# Mutating a minibinder against a Sphingomonadales zinc-binding domain-containing protein

The target was a zinc-binding domain-containing protein from Sphingomonadales.

Target sequence: MKQPPFGWIPGRENYMPLRTLFDCALYKVNLRVTCKACDHSRVVDAPGLWWLAERKRWDQDIRTFSRRFYCGECWRKRRFVVRNVKVIQSQEEAEGPLLPGPDKREWKARLSRYRA

Starting minibinder sequence: DELEEKAYDIIIEIFKEQGKKLGLPDLNFDEDIEIMDEEEVKILLQISKEGIKEYEDSEDELLKLVYEELKEFKTSFEALLKQ

The predicted pose of the binder on its target:
């Protein structure tokens, strides 16, 4: 695992040192998403989130992106849809099925632009 | 219960099938966290409205439950779009 970014404090709730999904994918920091209505929580993989945002041409600022999370547990168990979620950055491994991620070529192309 | 689970499965299939026709990406409705933009929520609302119209006169117990739950989803999507 790569070293965490400067200033990272493991386990600190609500600590978000990285601003963008790309930075999260680069530093291997995932997002823990917690529904404020039912307390369901899941760690979602940052590379998959980055690739989704790239394909959709969505803003990759995490605070803006966080408005796109909806609680499927409330959908399934309570028959209504909730967008009231909390998002924190986490070094935990992603849980459940991973989102489709970038292939090796797409990732290398993005890294080249970042370093240029 | 089993009837409620069967109704939910029907509703998910409605969203998947009608979503493809209306240009939704392949949303995975069995995920615990869904990731959507506002346009996708608008499409889900439209599907809910059409499903309500389709099932409103159902006499079958299962399909009546589908109808009632689609009304709840419609209300949820309307509330989300007002935020």
């Amino acid at each position: 695992m790569k070293q965490p970014p400067f200033g990272w404090i493991p386990g600190r709730e609500n600590y978000m040192p990285l601003r963008t999904l790309f930075d999260c994918a680069l530093y291997k920091v995932n997002l823990r998403v917690t529904c404020k209505a039912c307390d369901h929580s899941r760690v979602v993989d940052a590379p998959g989130l980055w690739w989704l945002a790239e394909r959709k041409r969505w803003d990759q600022d995490i605070r803006t992106f966080s408005r796109r999370f909806y609680c499927g547990e409330c959908w399934r168990k309570r028959r209504f849809v909730v967008r009231n979620v909390k998002v924190i950055q986490s070094q935990e491994e992603a849980e459940g099925p991973l989102l489709p991620g970038p292939d090796k070529r797409e990732w290398k192309a993005r890294l080249s632009r970042y370093r240029a | 219960d089993e009837l409620e689970e069967k109704a939910y499965d029907i509703i998910i299939e409605i969203f998947k099938e009608q979503g493809k026709k209306l240009g939704l990406p392949d949303l995975n409705f069995d995920e615990d966290i869904e990731i959507m933009d506002e346009e996708e929520v608008k499409i889900l609302l439209q599907i809910s409205k059409e499903g309500i119209k389709e099932y409103e006169d159902s006499e079958d117990e299962l399909l009546k439950l589908v109808y009632e739950e689609l009304k709840e989803f419609k209300t949820s999507f309307e509330a989300l779009l007002k935020q």

All structures and effects on binding here were predicted computationally, not measured.

1. E31G+D32G+E34G was predicted to be a strongly affinity-reducing change compared with the baseline, meaning the best design so far (here, the starting one). In that design, binder loop residues E31 and D32 both formed salt bridges with target R42. D32 also hydrogen-bonded to target H40 and to the backbone of target G72 and E73, while E34, in the binder's strand, paired backbone to backbone with target Y70. The variant could not be placed reliably on the target. Lost charge pairing and a floppier chain were both plausible causes, and the mutations were dropped.

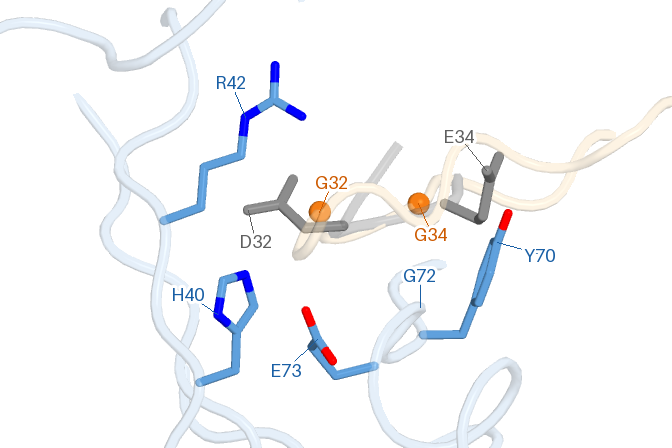
D32G and E34G near target H40, R42, Y70, G72 and E73, with old side chains in gray, new ones in orange and target residues in blue. These views use one predicted model apiece and draw its polar contacts as dashes; some don't hold up in repeat predictions, and the text doesn't count them.

2. With N28Y+E34G+I35V present, the binder's modelled hold on the target loosened. Binder strand residue I35 had sat in a largely hydrophobic pocket formed by target L52, W58, F65, R68 and F69. Valine, one carbon smaller, no longer reached R68. Binder G34 kept its backbone hydrogen bond to target Y70, and loop position 28, previously without a stable contact, gained one to the same residue. Elsewhere, binder E4 and Y8 lost touch with target R79. A less well-filled pocket may have contributed, though I35V was never tried alone. The baseline stayed.

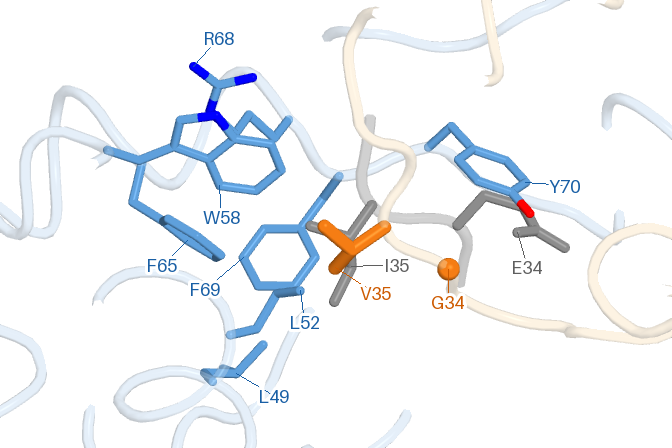
I35V and E34G with target L52, W58, F65, R68, F69 and Y70.

3. Relative to the baseline, E34G+E69D weakened the predicted association with the target. Both positions kept their contacts: G34 still paired with target Y70, and D69, in the binder's third helix, still formed a salt bridge with target R79. The losses came elsewhere, between binder D37 and target W58 (a hydrogen bond), binder E40 and target K56, and binder V41 and target Y70, alongside gains at binder I33 and M36. A more flexible strand or a shorter acid may have shifted the fit. The pair was not adopted in this round.

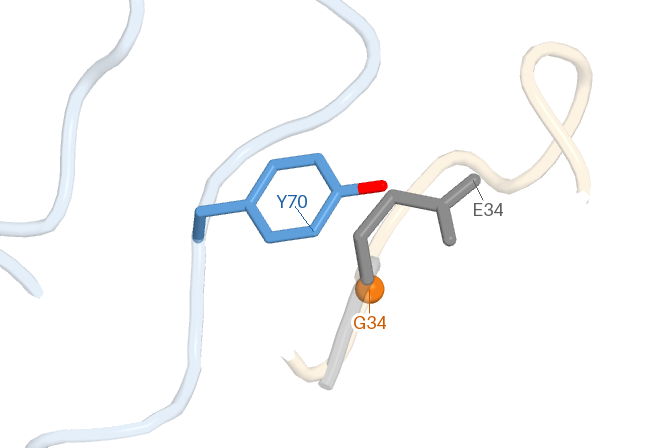
E34G beside target Y70.

4. The E31G+E34G variant was predicted to lose a great deal of affinity for the target. Binder E31 gave up its salt bridge with target R42, and the glycine only brushed the nearby surface. The strand pairing at position 34 survived, but binder Y8 and F15 came away from target W75. Since this went worse than round 3, which shared E34G, the acid at 31 probably mattered as a partner for the positively charged arginine. The variant was discarded.

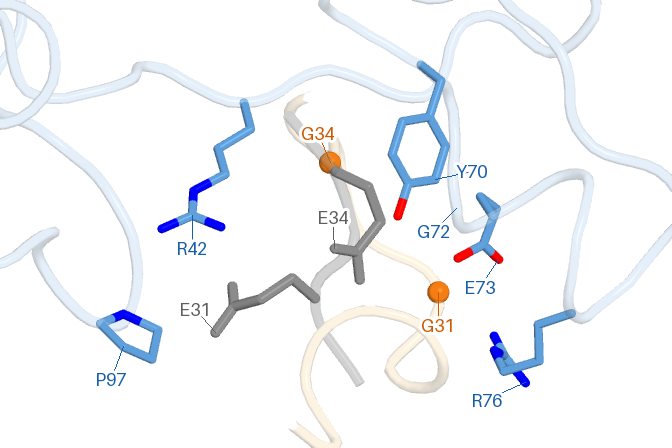
E31G and E34G with target R42, Y70, G72, E73 and R76.

5. The computed outcome of F29Y+L65K was a loss of binding to the target. Binder loop residue 29 lay against target W75 as either phenylalanine or tyrosine, and position 65, in the third helix, had no lasting target contact before or after. The contacts therefore did not explain the result. Swapping a leucine for a charged lysine could have disturbed the binder's own packing, but that was only a possibility. The baseline was unchanged.

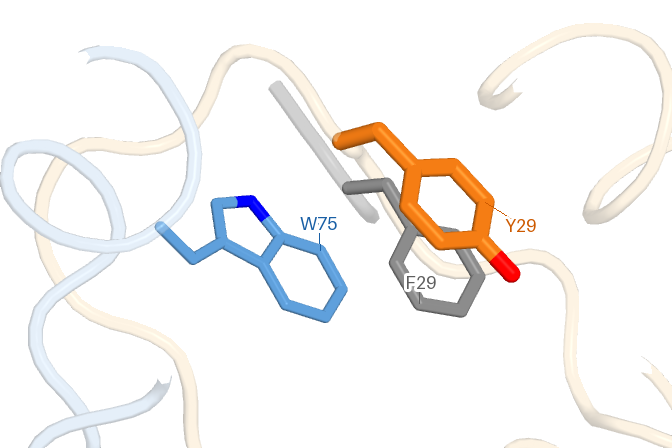
F29Y beside target W75.

6. For D37T+L44Y+E69R, binding was expected to be much weaker than the baseline's. Binder loop residue D37 had hydrogen-bonded to and rested against target W58, L44 in the second helix had touched target W75, and E69 had paired with target R79. The variant gave no trustworthy bound arrangement. Arginine at 69 would have set one positive charge against another, and tyrosine at 44 might have crowded the tryptophan, but the blame could not be divided among the mutations. None was kept.

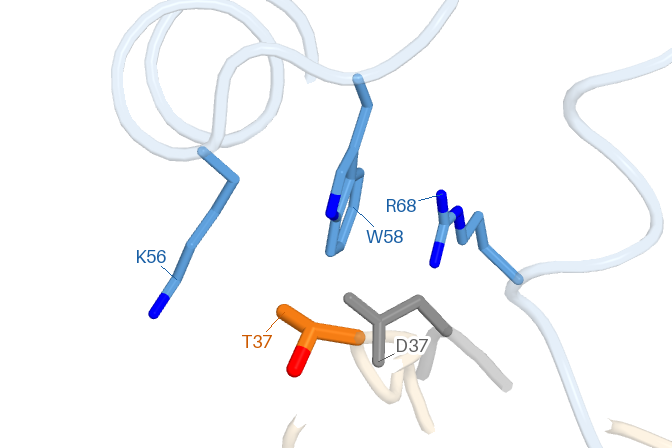
D37T with target K56, W58 and R68.

7. In the modelled complex, D32G+E34G was an affinity-reducing change. Both glycines kept their backbone hydrogen bonds, but binder position 32 lost its salt bridge with target R42, its hydrogen bond to target H40 and its packing. New salt bridges from binder D37 to target K56 and binder E38 to target R68 apparently did not make up for these and other losses. The drop was milder than in round 4, suggesting that, alongside G34, E31 was costlier to remove than D32 despite its simpler contacts. The starting design remained the baseline.

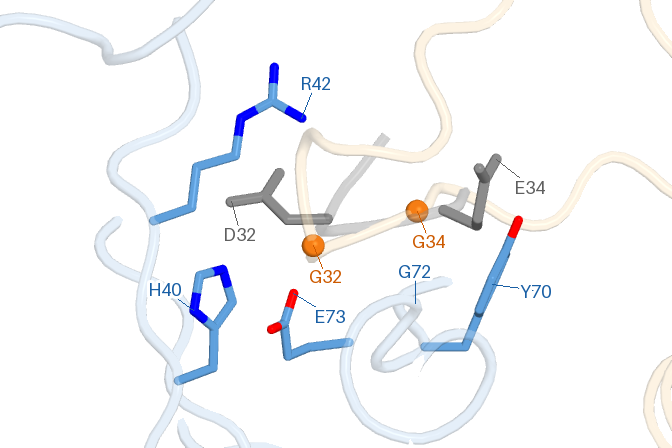
D32G and E34G with target H40, R42, Y70, G72 and E73.

8. Once D30S+E72Q was in place, the binder's hold on the target was predicted to loosen. Binder loop position 30 only grazed target R76 in either form. In the third helix, Q72 settled against target R79, which the glutamate had hardly reached. Meanwhile the binder's first helix lost contacts, E4 with target R79, and Y8 and F15 with target W75. That slippage, or the removal of negative charge near the target's arginines, may have outweighed the new packing. Both mutations were set aside.

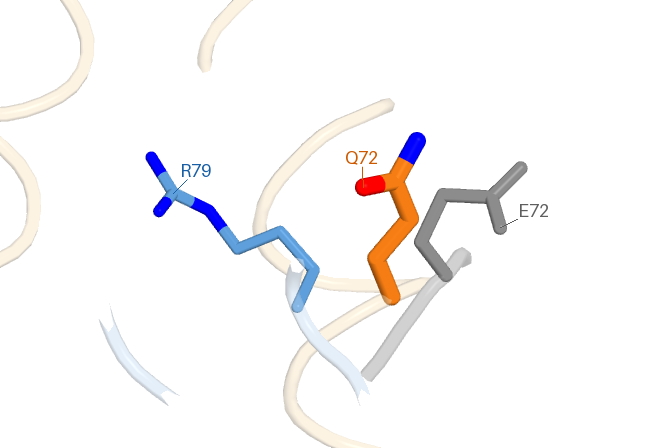
E72Q beside target R79.

9. Compared with the baseline, D37S+F77Y greatly weakened the computed association. Binder D37 had hydrogen-bonded to target W58, and F77, in the third helix, had nestled against target W75 and V81. The variant's placement was too uncertain to read new contacts from. Serine may have been too short to stand in for aspartate, or the tyrosine hydroxyl may have been unwelcome in a nonpolar spot. As in round 6, D37 changed in company, so its own role stayed unproven. Neither mutation went forward.

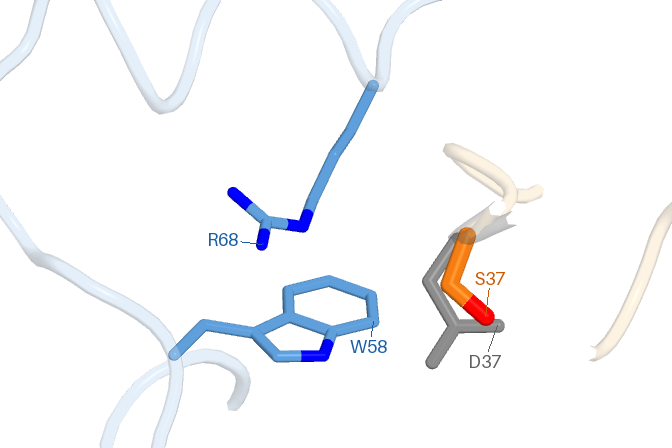
D37S with target W58 and R68, the variant laid onto the baseline's pose.

10. The I35F+F77W variant lost much of its predicted affinity for the target. Both mutations enlarged binder side chains that were already in contact, I35 in the pocket around target L52, W58 and F65, and F77 against target W75 and V81. Again no dependable complex emerged. Overcrowding was a reasonable inference, because extra hydrophobic bulk helps only where there is room for it. Together with round 2, this hinted that isoleucine was a good size for the pocket. The baseline stood.

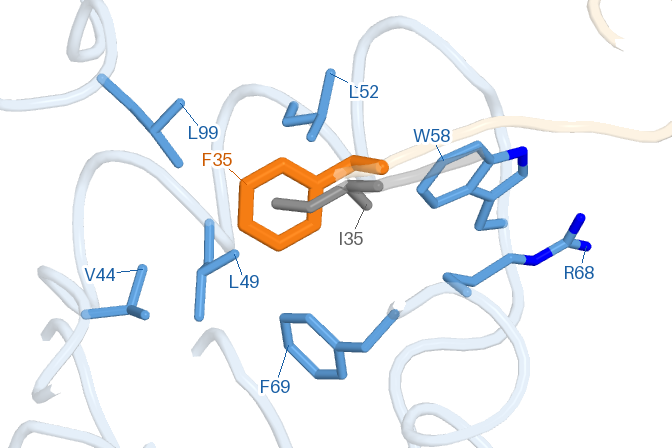
I35F among target V44, L49, L52, W58, R68 and F69.

11. The predicted outcome of D30N+E72K was no real change in binding. Binder position 30 lost its faint contact with target R76, and K72 only skimmed target R79, as E72 had. Both positions looked peripheral, since even a charge reversal was tolerated. That also made lost negative charge an unlikely explanation for round 8, leaving the particular replacements or the accompanying shift in contacts as better candidates. With nothing gained, the baseline was retained.

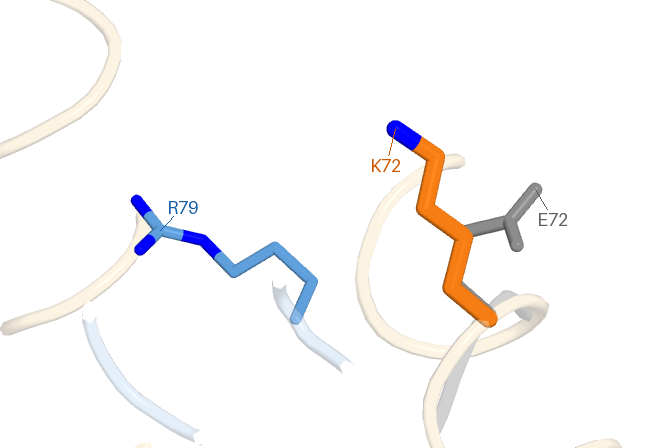
E72K beside target R79.

12. For E34G+E69D+L80D, binding was expected to be much stronger than the baseline's. Binder L80, near the end of the third helix, had lain against target Y70 and V81. Aspartate stayed in touch with V81 and formed a salt bridge with target R83. Binder G34 and D69 kept their contacts, and M36 gained packing with target W75 and a backbone hydrogen bond to R83, although binder L44 left W75. Round 3 had tried the other two mutations without L80D and lost ground, so the credit went to L80D in this background. The likely reason was that it gave a nearby arginine a charged partner, which leucine could not be. All three mutations entered the new baseline.

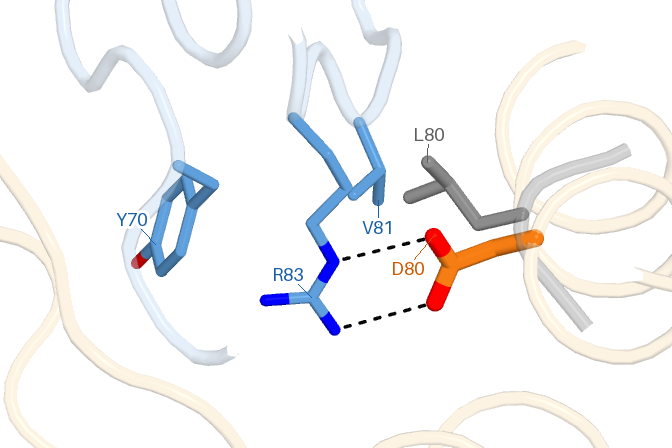
L80D with target Y70, V81 and R83.

13. On the new baseline, E31G+D32G was computed to be a strongly affinity-reducing change. The binder loop lost its salt bridges with target R42 and its hydrogen bond to target H40, keeping little beyond the backbone link to target G72. Binder E40 also lost target K56. With G34 already present, this recreated the glycines of round 1. A bound arrangement could be read this time, and it supported the idea that the acidic loop was needed even with D80 in place. E31 and D32 stayed.

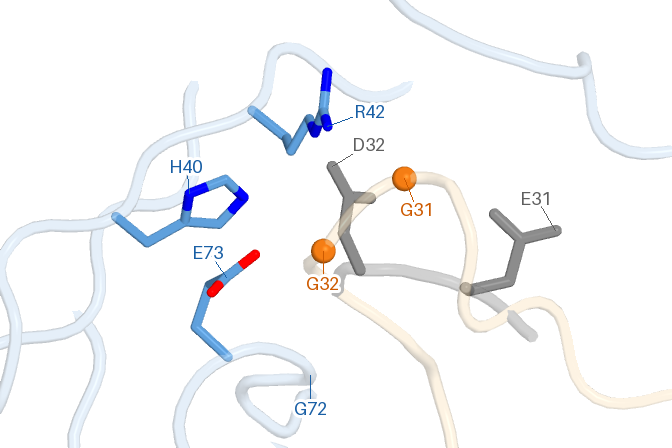
E31G and D32G with target H40, R42, G72 and E73.

14. With F29Y+S76I present, the binder's predicted hold on the target loosened sharply. Binder S76, in the third helix, had touched target F80 and hydrogen-bonded to the backbone of target V81. Isoleucine, having no hydroxyl, merely leaned on V81. Binder Y29 kept the contact with target W75, so S76I was the likelier culprit: a backbone polar group is better served by a small hydrogen-bonding side chain than by a branched hydrocarbon. The pair was rejected.

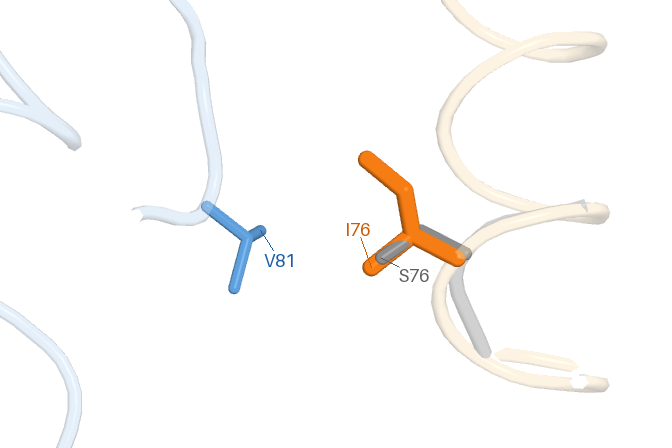
S76I beside target V81, with the old binder laid onto the new pose.

15. Relative to the baseline, V41I+D80N greatly weakened the modelled association. Binder N80 still lay against target V81 and R83 and even added a hydrogen bond to the V81 backbone, but the salt bridge was gone. In the binder's second helix, I41 pressed against R83, which valine had only grazed, and binder M36 lost target W75. Asparagine is close to aspartate in shape but neutral, so the result fitted round 12 in pointing to the charge at position 80, although V41I could have contributed. Neither was carried forward.

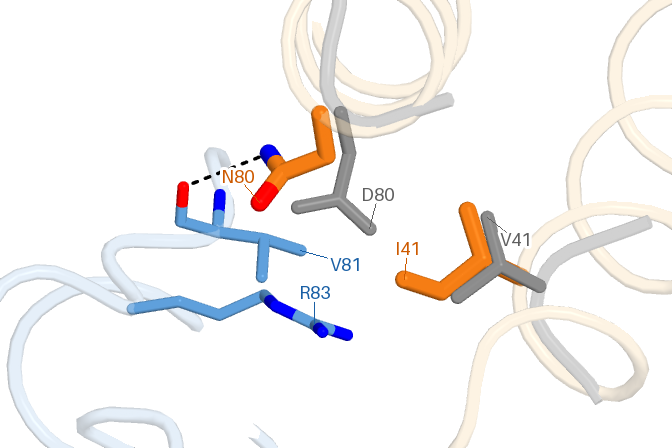
D80N and V41I with target V81 and R83.

16. The E4S+F29Y variant was predicted to gain affinity for the target. In the binder's first helix, E4 had made only a backbone hydrogen bond to target R79. Serine kept it and added a hydrogen bond through its side chain. Binder Y29 stayed against target W75, while M36 lost its contact there. F29Y had appeared in two losing variants with the same W75 contact, which made E4S the more plausible source of the gain, but neither mutation was tried alone. Both were kept.

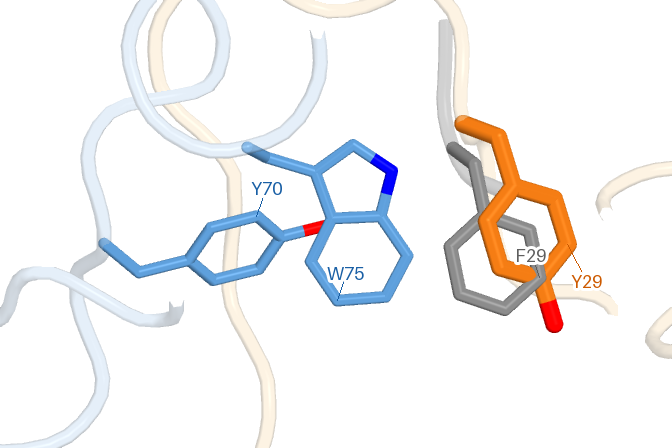
F29Y with target Y70 and W75.

The best design overall came from round 16 and carried E4S+F29Y+E34G+E69D+L80D. It was predicted to bind far better than the starting design, and its interface was modelled with confidence.

Final sequence: DELSEKAYDIIIEIFKEQGKKLGLPDLNYDEDIGIMDEEEVKILLQISKEGIKEYEDSEDELLKLVYEDLKEFKTSFEADLKQ

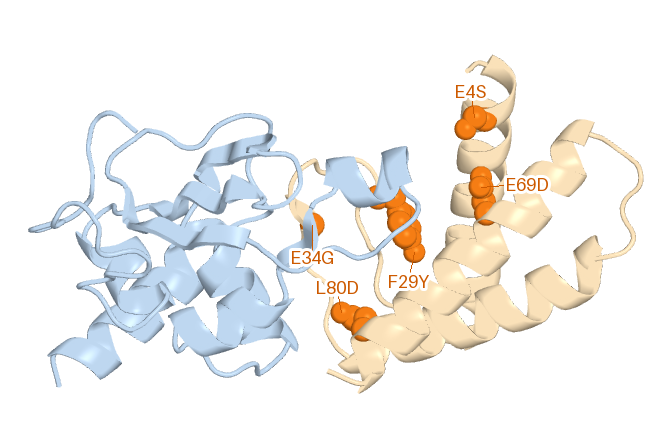
The whole final complex, with the target in pale blue, the binder in pale orange and side chains that differ from the start as orange spheres.

Taken together, the predictions favored a binder that met the target's arginines with well-placed acids. The clearest cases were binder D80 against target R83, and binder E31 and D32 against target R42. At binder position 69, either acid kept the salt bridge with target R79. Small hydroxyl side chains appeared to suit binder position 76, facing the backbone of target V81, and possibly position 4, facing target R79.

The favored design also paired its backbone at positions 34 and 36 with target Y70 and R68. That pairing needed no side chain at 34, though glycine was never shown to help. Binder I33 packed near target V44 and F69, I35 filled the pocket at target L52, W58 and F65, and D37 and E40 supplied polar partners for target W58 and K56. Aromatic and hydrophobic side chains at binder positions 8, 12, 15, 29, 73 and 77 surrounded target W75.

The changes to avoid were inferred from combined mutations, so each was less certain individually. The predictions disfavored variants that stripped the acids from binder positions 31, 32, 37 or 80, put a positive charge at 69, resized I35, enlarged L44 or F77, or replaced S76 with a bulky nonpolar residue.